Engineer: How does the starting design, a nanobody against a YqcC family protein from Pseudomonadota, sit on its target?

Target: MRHREEIILQITDAIEGELRRLELWELHTPAPEALLSEQPFCFDTLTFTQWLQWIFLVRVRKTITNGLPLPTRSDIHPLAEHVFADLDFDSAALLKSIKRFDRAISQSPDDTGSP

Starting binder: QVQLVESGGGLVQAGGSLRLSCAASGRTSSIYAMGWFRQAQGKEREFVATIRLSDGSTYYTNSVKGRFTISRDDATNTVYLQMNSLKPEDTAIYYCAASTDKFMLFVWDLDDYNYWGQGTQVTVSS

The two are predicted to dock like this:
């Protein structure tokens, strides 16, 4: 549905905005090998905010612009809460945006449900 | 450790149907999703459809929604792609792929698939 996709893109813009405000947005891409990790969230090669910038936002935006299927469930917020709990920065708005993403994904009917 | 064997490709007229099969063998207990990608001559390999084995959820690229159906037979570790209302633009080599990523968010991403079949040619004539 196009309206839901517009909402999700607005949420990705909010996440990017928070990463930039917190000075977490990087100018130079990680090494290509770091982006090809087989581990969830690339936890062995990327920080969580690097994963947000270089993997997550890129893939969400590509999913919508190329008409590819969105995830049907998303539980990124609990991981973000855990990761950010030990870091000393103002993460509240970033966490809120991530929670909005999880809700937007999980409240939607499965668009890829049986034909 | 996992082998994927596709079958069912061939030549068909526009509007026709084909059914592709992909049999997985070897260490199949580690597979959490199976799907189909296709590559037309001169183009990059692109996502077609995937089924998540944990809950049976299915995912399709927009150009095949309503025409293609992915399904599975858990007893034989086989996944099928039923392709109806075929168009010339569906002409491609179709590859079966399998992922060991239990938490794969983006089922269309080739980099999340660990095992690939040899491919089967589908040709749709006008």
């Amino acid at each position: 549905m196009r309206h839901r996709e517009e909402i999700i893109l607005q949420i990705t813009d909010a996440i990017e905005g928070e990463l930039r405000r917190l000075e977490l947005w990087e100018l130079h891409t990680p090494a290509p090998e770091a982006l090809l990790s087989e581990q969830p969230f690339c936890f062995d090669t990327l920080t969580f905010t690097q994963w947000l910038q270089w993997i997550f936002l890129v893939r969400v935006r590509k999913t919508i612009t190329n008409g590819l299927p969105l995830p049907t469930r998303s539980d990124i917020h609990p991981l973000a809460e855990h990761v950010f709990a030990d870091l000393d920065f103002d993460s509240a708005a970033l966490l809120k945006s991530i929670k909005r993403f999880d809700r937007a994904i999980s409240q939607s009917p499965d668009d890829t449900g049986s034909p | 450790q996992v082998q994927l064997v596709e079958s069912g490709g061939g030549l068909v007229q526009a509007g026709g149907s084909l059914r592709l099969s992909c049999a997985a063998s070897g260490r199949t207990s580690s597979i959490y999703a199976m799907g189909w990608f296709r590559q037309a001559q001169g183009k990059e390999r692109e996502f077609v459809a995937t089924i998540r084995l944990s809950d049976g959820s299915t995912y399709y690229t927009n150009s095949v929604k309503g025409r293609f159906t992915i399904s599975r037979d858990d007893a034989t570790n086989t996944v099928y792609l039923q392709m109806n209302s075929l168009k010339p633009e569906d002409t491609a080599i179709y590859y079966c792929a399998a992922s060991t990523d239990k938490f794969m968010l983006f089922v269309w991403d080739l980099d999340d698939y660990n095992y690939w079949g040899q491919g089967t040619q589908v040709t749709v004539s006008s």

Analyst: Numbering each chain sequentially, the binder's CDR3 residues L105, F106 and W108 cover a patch around target V60, T63 and P71, while its D109 and D112 form salt bridges with target R59. Binder F47, Y59 and N62 line the target's G67 to T72 loop. All structures and binding changes here are computed predictions rather than measurements. Each edit is made on the incumbent, the best design so far.

Engineer: How does D101->R, in CDR3, fare against the starting design?

Analyst: Far better, by prediction, and it becomes the incumbent. Aspartate has no steady partner, whereas arginine hydrogen-bonds to the backbone of target S37 and rests against E38. Removing a negative charge near that glutamate may also help.

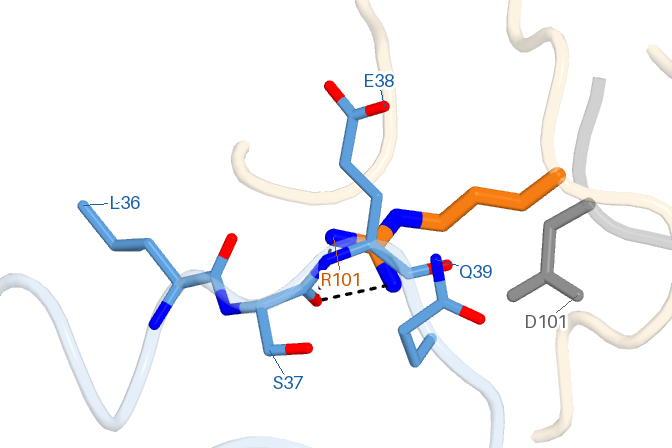
D101->R near target S37 and E38, with the old side chain gray, the new one orange and target residues blue. The close-ups each come from a single predicted structure, whose polar contacts are dashed; only those that persist from model to model count as bonds in the text.

Engineer: Does V107->A, also in CDR3, sacrifice modelled binding strength?

Analyst: Yes, predicted strength falls sharply. Valine only grazes target P69, yet alanine leaves no reliable pose. So slight a contact doesn't explain the loss; perhaps valine supports the loop's shape.

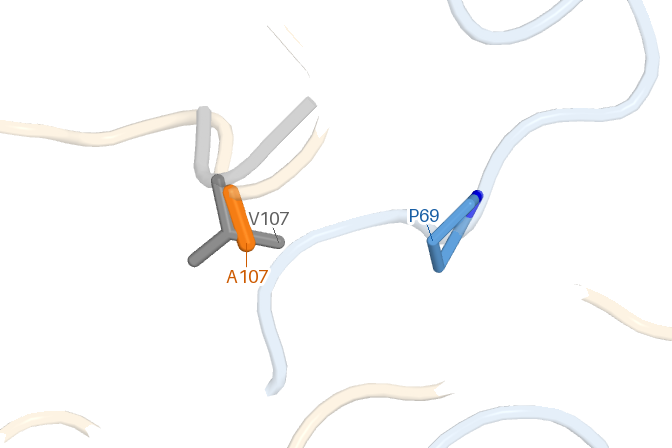
V107->A beside target P69.

Engineer: How would you rate Y59->L, in CDR2?

Analyst: Very harmful, most likely. Tyrosine lies against target P69 and T72, and with leucine the binder cannot be placed confidently. A branched aliphatic group may fit this loop less well than a flat ring.

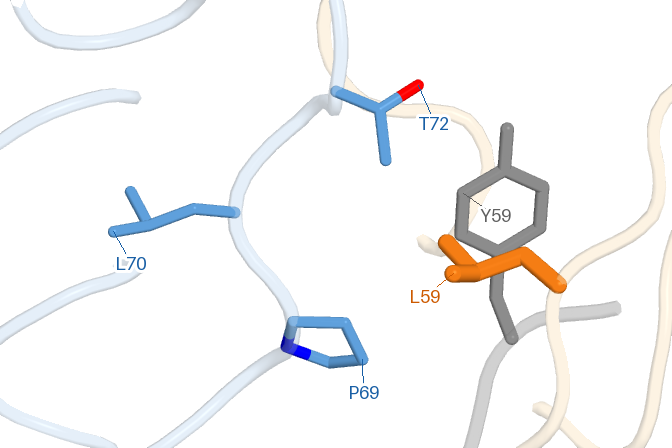
Y59->L beside target P69, L70 and T72.

Engineer: Would F103->W, in CDR3, be expected to raise or lower binding?

Analyst: Probably neither, so the incumbent stays. Phenylalanine brushes target P40, and the larger tryptophan settles against Q39 and P40. However, binder R101 loses its hydrogen bond to target S37, possibly cancelling the gain.

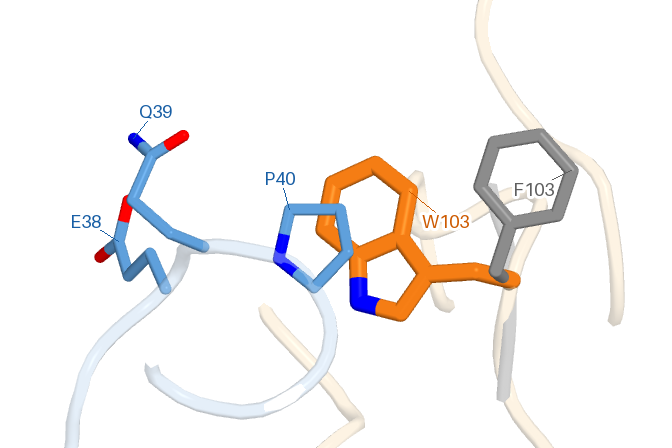
F103->W near target E38, Q39 and P40.

Engineer: How does F106->G, in CDR3, compare with the incumbent?

Analyst: It is predicted to fare far worse. The ring contacts target R59, V60 and P71. Glycine removes that hydrophobic surface and adds flexibility, and no dependable pose emerges.

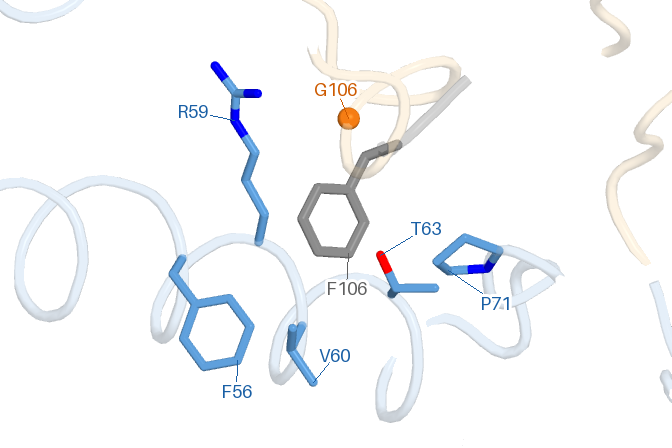
F106->G near target R59, V60 and P71.

Engineer: Does W108->M, in CDR3, cost predicted binding strength?

Analyst: Yes, a large loss is expected. Tryptophan spans target R59, K62, T63, L68 and P69 and hydrogen-bonds to T63. Methionine has neither its breadth nor its hydrogen-bond donor, and the binder's placement becomes uncertain.

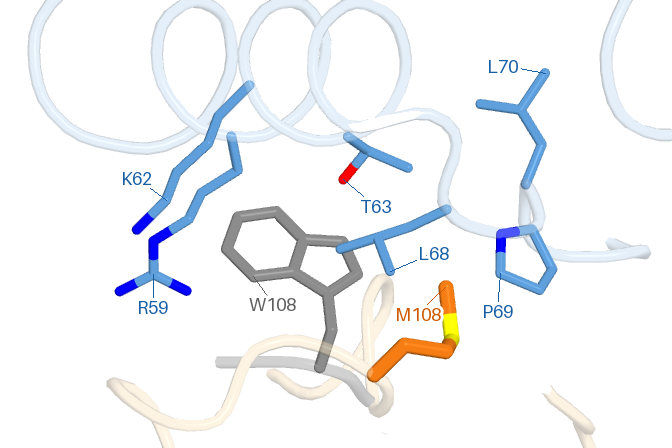
W108->M among target R59, K62, T63 and L68.

Engineer: What is your rating of L105->V, in CDR3?

Analyst: Strongly harmful, in the prediction. Leucine reaches target F56 and P71, while valine yields no trustworthy pose. Both are hydrophobic, so valine's shorter reach or earlier branching may be the problem.

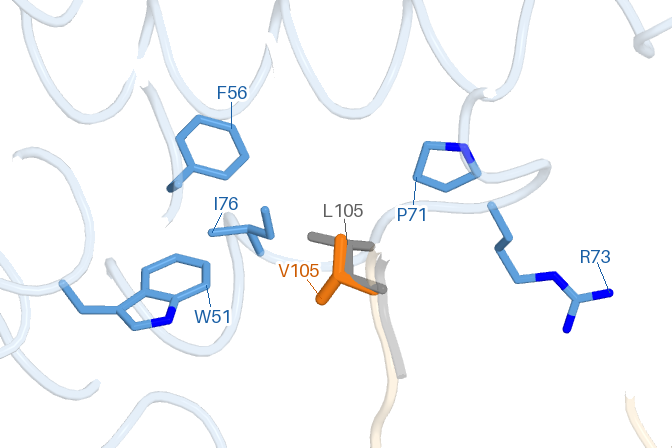
L105->V facing target W51, F56 and P71.

Engineer: Is F106->L predicted to raise or lower binding?

Analyst: Lower it greatly, most likely. With the ring gone from target R59, V60 and P71, the complex has no convincing arrangement. Hydrophobicity alone seems insufficient here.

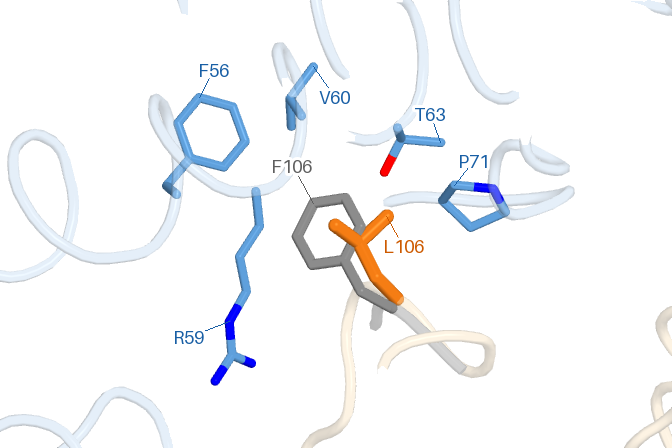
F106->L near target R59, V60 and P71.

Engineer: How does the Y59->D design fare?

Analyst: Worse, as modelled. Aspartate keeps target P69 but loses T72, plausibly for lack of reach. Elsewhere, binder F103 gains contact with target F41, and binder N62 stops packing against target G67. The contacts don't explain why aspartate costs less than leucine.

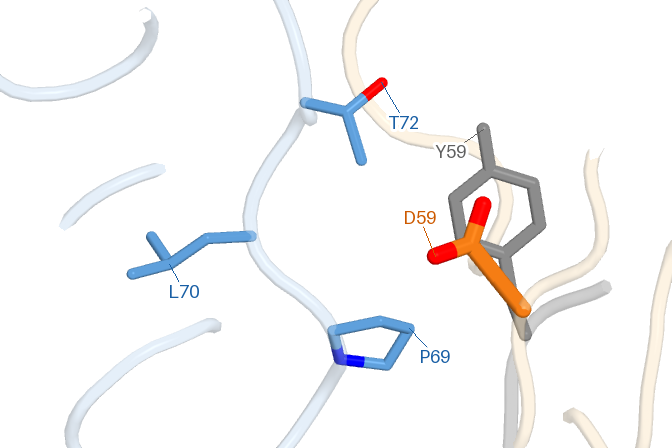
Y59->D beside target P69, L70 and T72.

Engineer: Is F106->H expected to give up binding strength?

Analyst: Yes, the computed drop is large. Histidine gives no reliable pose in place of phenylalanine's packing against target R59, V60 and P71. Though aromatic, it may be too small or polar for this patch.

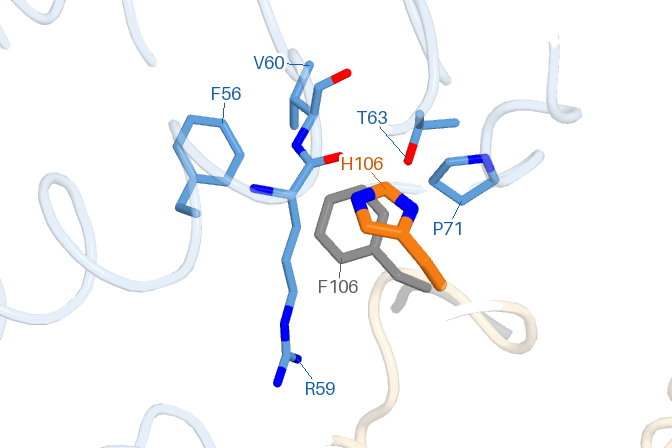
F106->H near target R59, V60 and P71.

Engineer: How do you rate L105->M?

Analyst: Beneficial, most likely, and it joins R101 in the incumbent. Methionine keeps leucine's contacts with target F56 and P71 and adds W51, I76 and F101. A longer, unbranched chain appears to reach deeper into this hydrophobic pocket, which also fits valine's result.

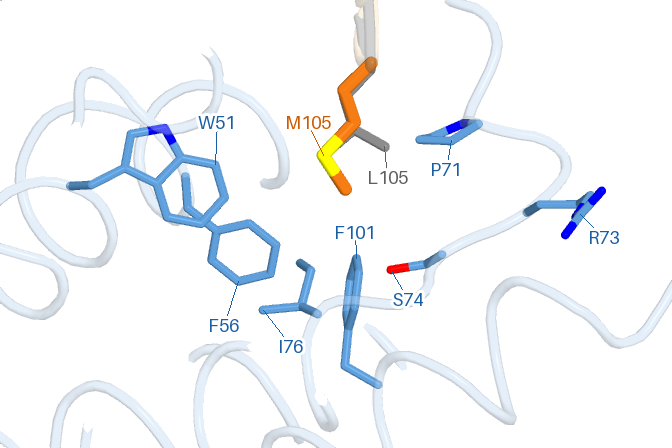
L105->M among target W51, F56, P71, I76 and F101.

Engineer: Would F106->M move computed binding up or down?

Analyst: Far down, by prediction. Methionine retains target R59, V60 and P71 and adds T63. But binder M105 loses target P71 and F101, and binder F47 loses target L68. Phenylalanine's particular shape may hold the surrounding interface in position.

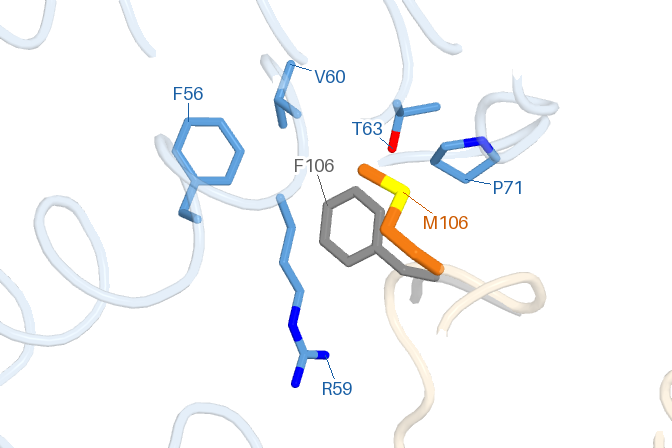
F106->M near target R59, V60, T63 and P71.

Engineer: How does Y59->E fare against the incumbent?

Analyst: It is expected to fare worse. Glutamate touches target P69 but gives up tyrosine's packing and hydrogen bond with T72. A hydrogen bond gained between binder N62 and the backbone of target G67 apparently fails to compensate.

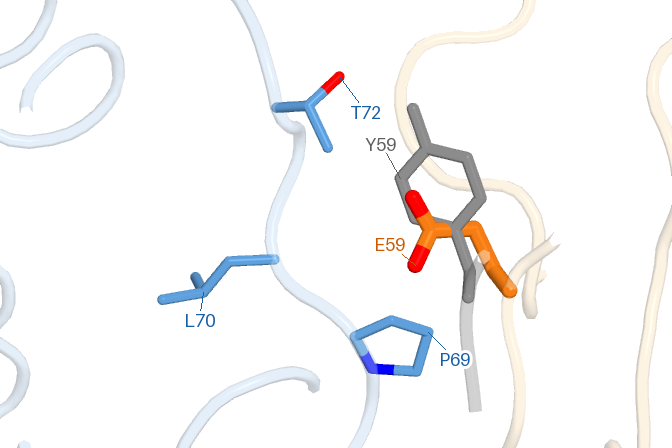
Y59->E beside target P69, L70 and T72.

Engineer: Does R101->T sacrifice modelled strength?

Analyst: No, predicted strength is roughly preserved, though the incumbent keeps arginine. Threonine drops arginine's contact with target E38 and finds no steady partner, and binder F103 leaves target P40. This suggests the earlier gain owes more to removing aspartate than to arginine's own contacts.

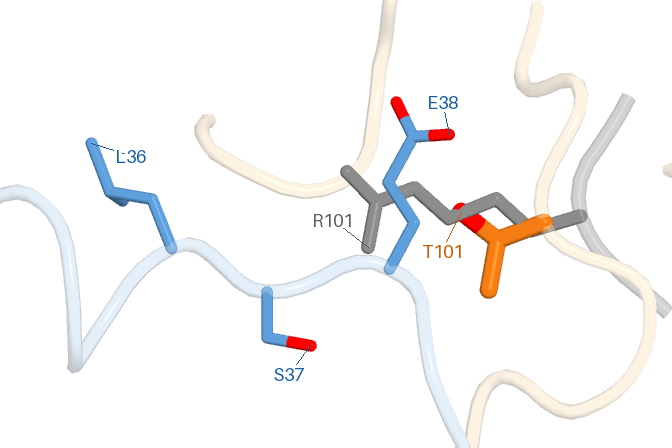
R101->T near target L36, S37 and E38.

Engineer: What is your assessment of R101->Y?

Analyst: Harmful, most likely. Both side chains lie against target E38, so the contacts don't account for it. A bulky, rigid ring may be harder to accommodate than flexible arginine or small threonine.

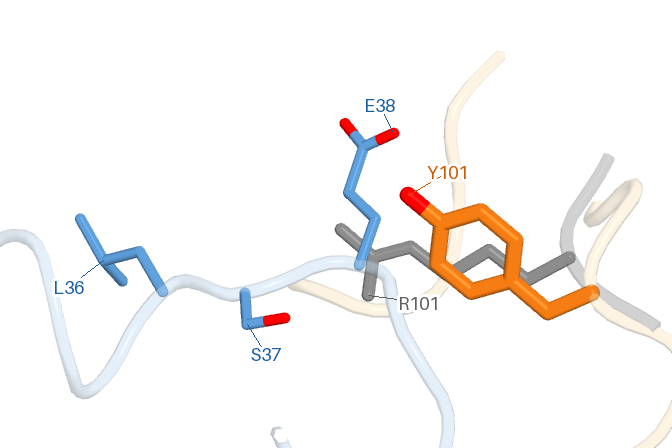
R101->Y near target L36, S37 and E38.

Engineer: Is W108->T expected to raise or lower binding?

Analyst: Lower it, most likely. Threonine keeps target L68 and P69 but loses R59, K62 and T63. Binder Y59 also loses its hydrogen bond to target T72, and binder R101 nears the like-charged target R59. New hydrogen bonds from binder T100 and K102 to target E38 may explain why the loss is milder than with methionine.

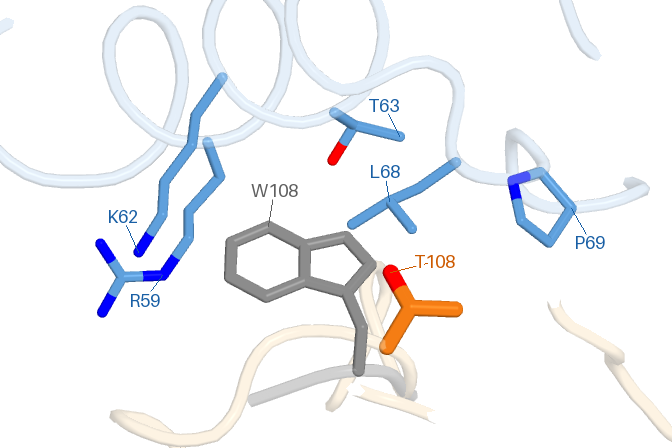
W108->T among target R59, K62, T63, L68 and P69.

Engineer: How does D109->E, in CDR3, fare?

Analyst: Better, by prediction, and it becomes the incumbent. Glutamate preserves aspartate's salt bridge with target R59 and also packs against that residue. The extra methylene probably lets the same charge sit more snugly.

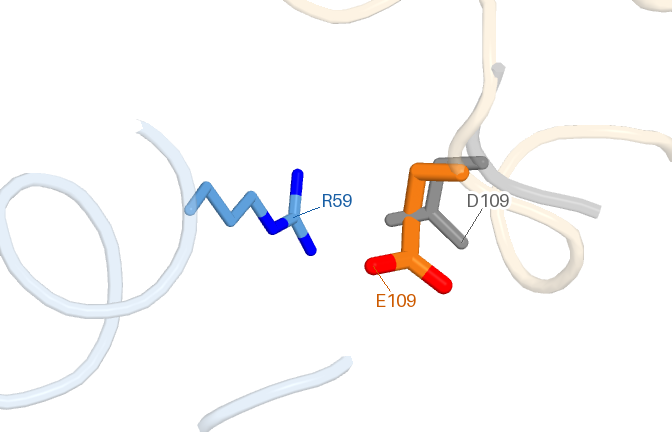
D109->E beside target R59.

Engineer: Is G56->D, in CDR2, predicted to cost any strength?

Analyst: No, modelled strength is about the same, and the edit is not kept. Neither residue has a steady target contact. Binder M105 picks up contact with target W51, without evident benefit.

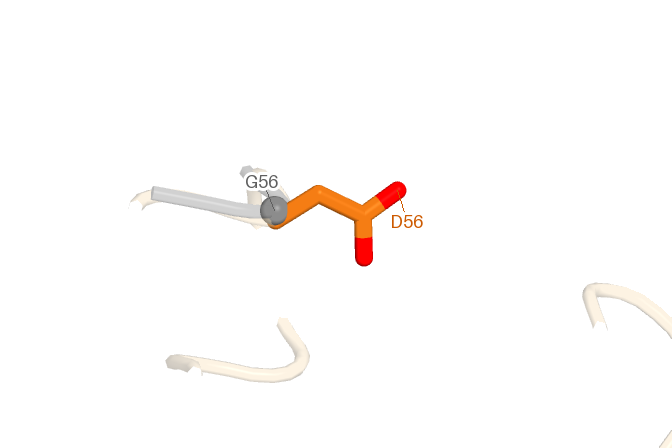
G56->D, with no target residue close enough to be drawn.

Engineer: Which design is best overall?

Analyst: The one carrying D101->R, L105->M and D109->E. It is predicted to bind far better than the start, and its interface is modelled with confidence.

Final binder: QVQLVESGGGLVQAGGSLRLSCAASGRTSSIYAMGWFRQAQGKEREFVATIRLSDGSTYYTNSVKGRFTISRDDATNTVYLQMNSLKPEDTAIYYCAASTRKFMMFVWELDDYNYWGQGTQVTVSS

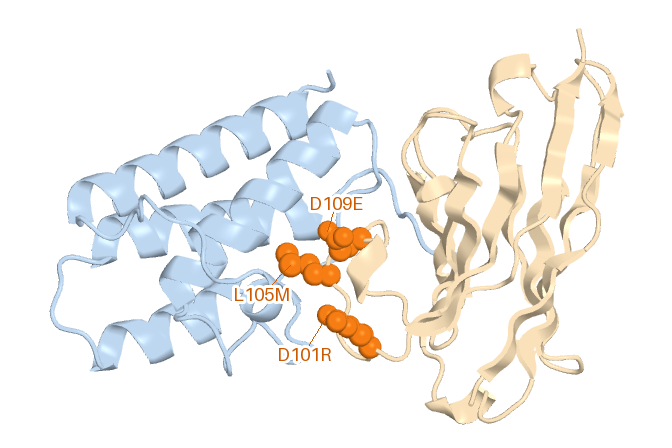
The final complex, with the target pale blue, the binder pale orange and side chains that differ from the start as orange spheres.

Engineer: What does this target want from a binder?

Analyst: The predictions favor a hydrophobic CDR3 core: long, flexible M105 in the pocket by target F56 and I76, the F106 ring against target V60 and P71, and broad W108 hydrogen-bonding to target T63, with binder V107 retained between them. Around that core, they favor binder Y59 against target P69 and T72, and acidic partners for target R59, with glutamate preferred at binder position 109.

At binder position 101, near target E38, arginine or threonine is favored over aspartate or tyrosine. The predictions also argue against shortening binder residues 105 or 107, and against replacing the aromatics at 59, 106 and 108, even with hydrophobic side chains such as leucine or methionine.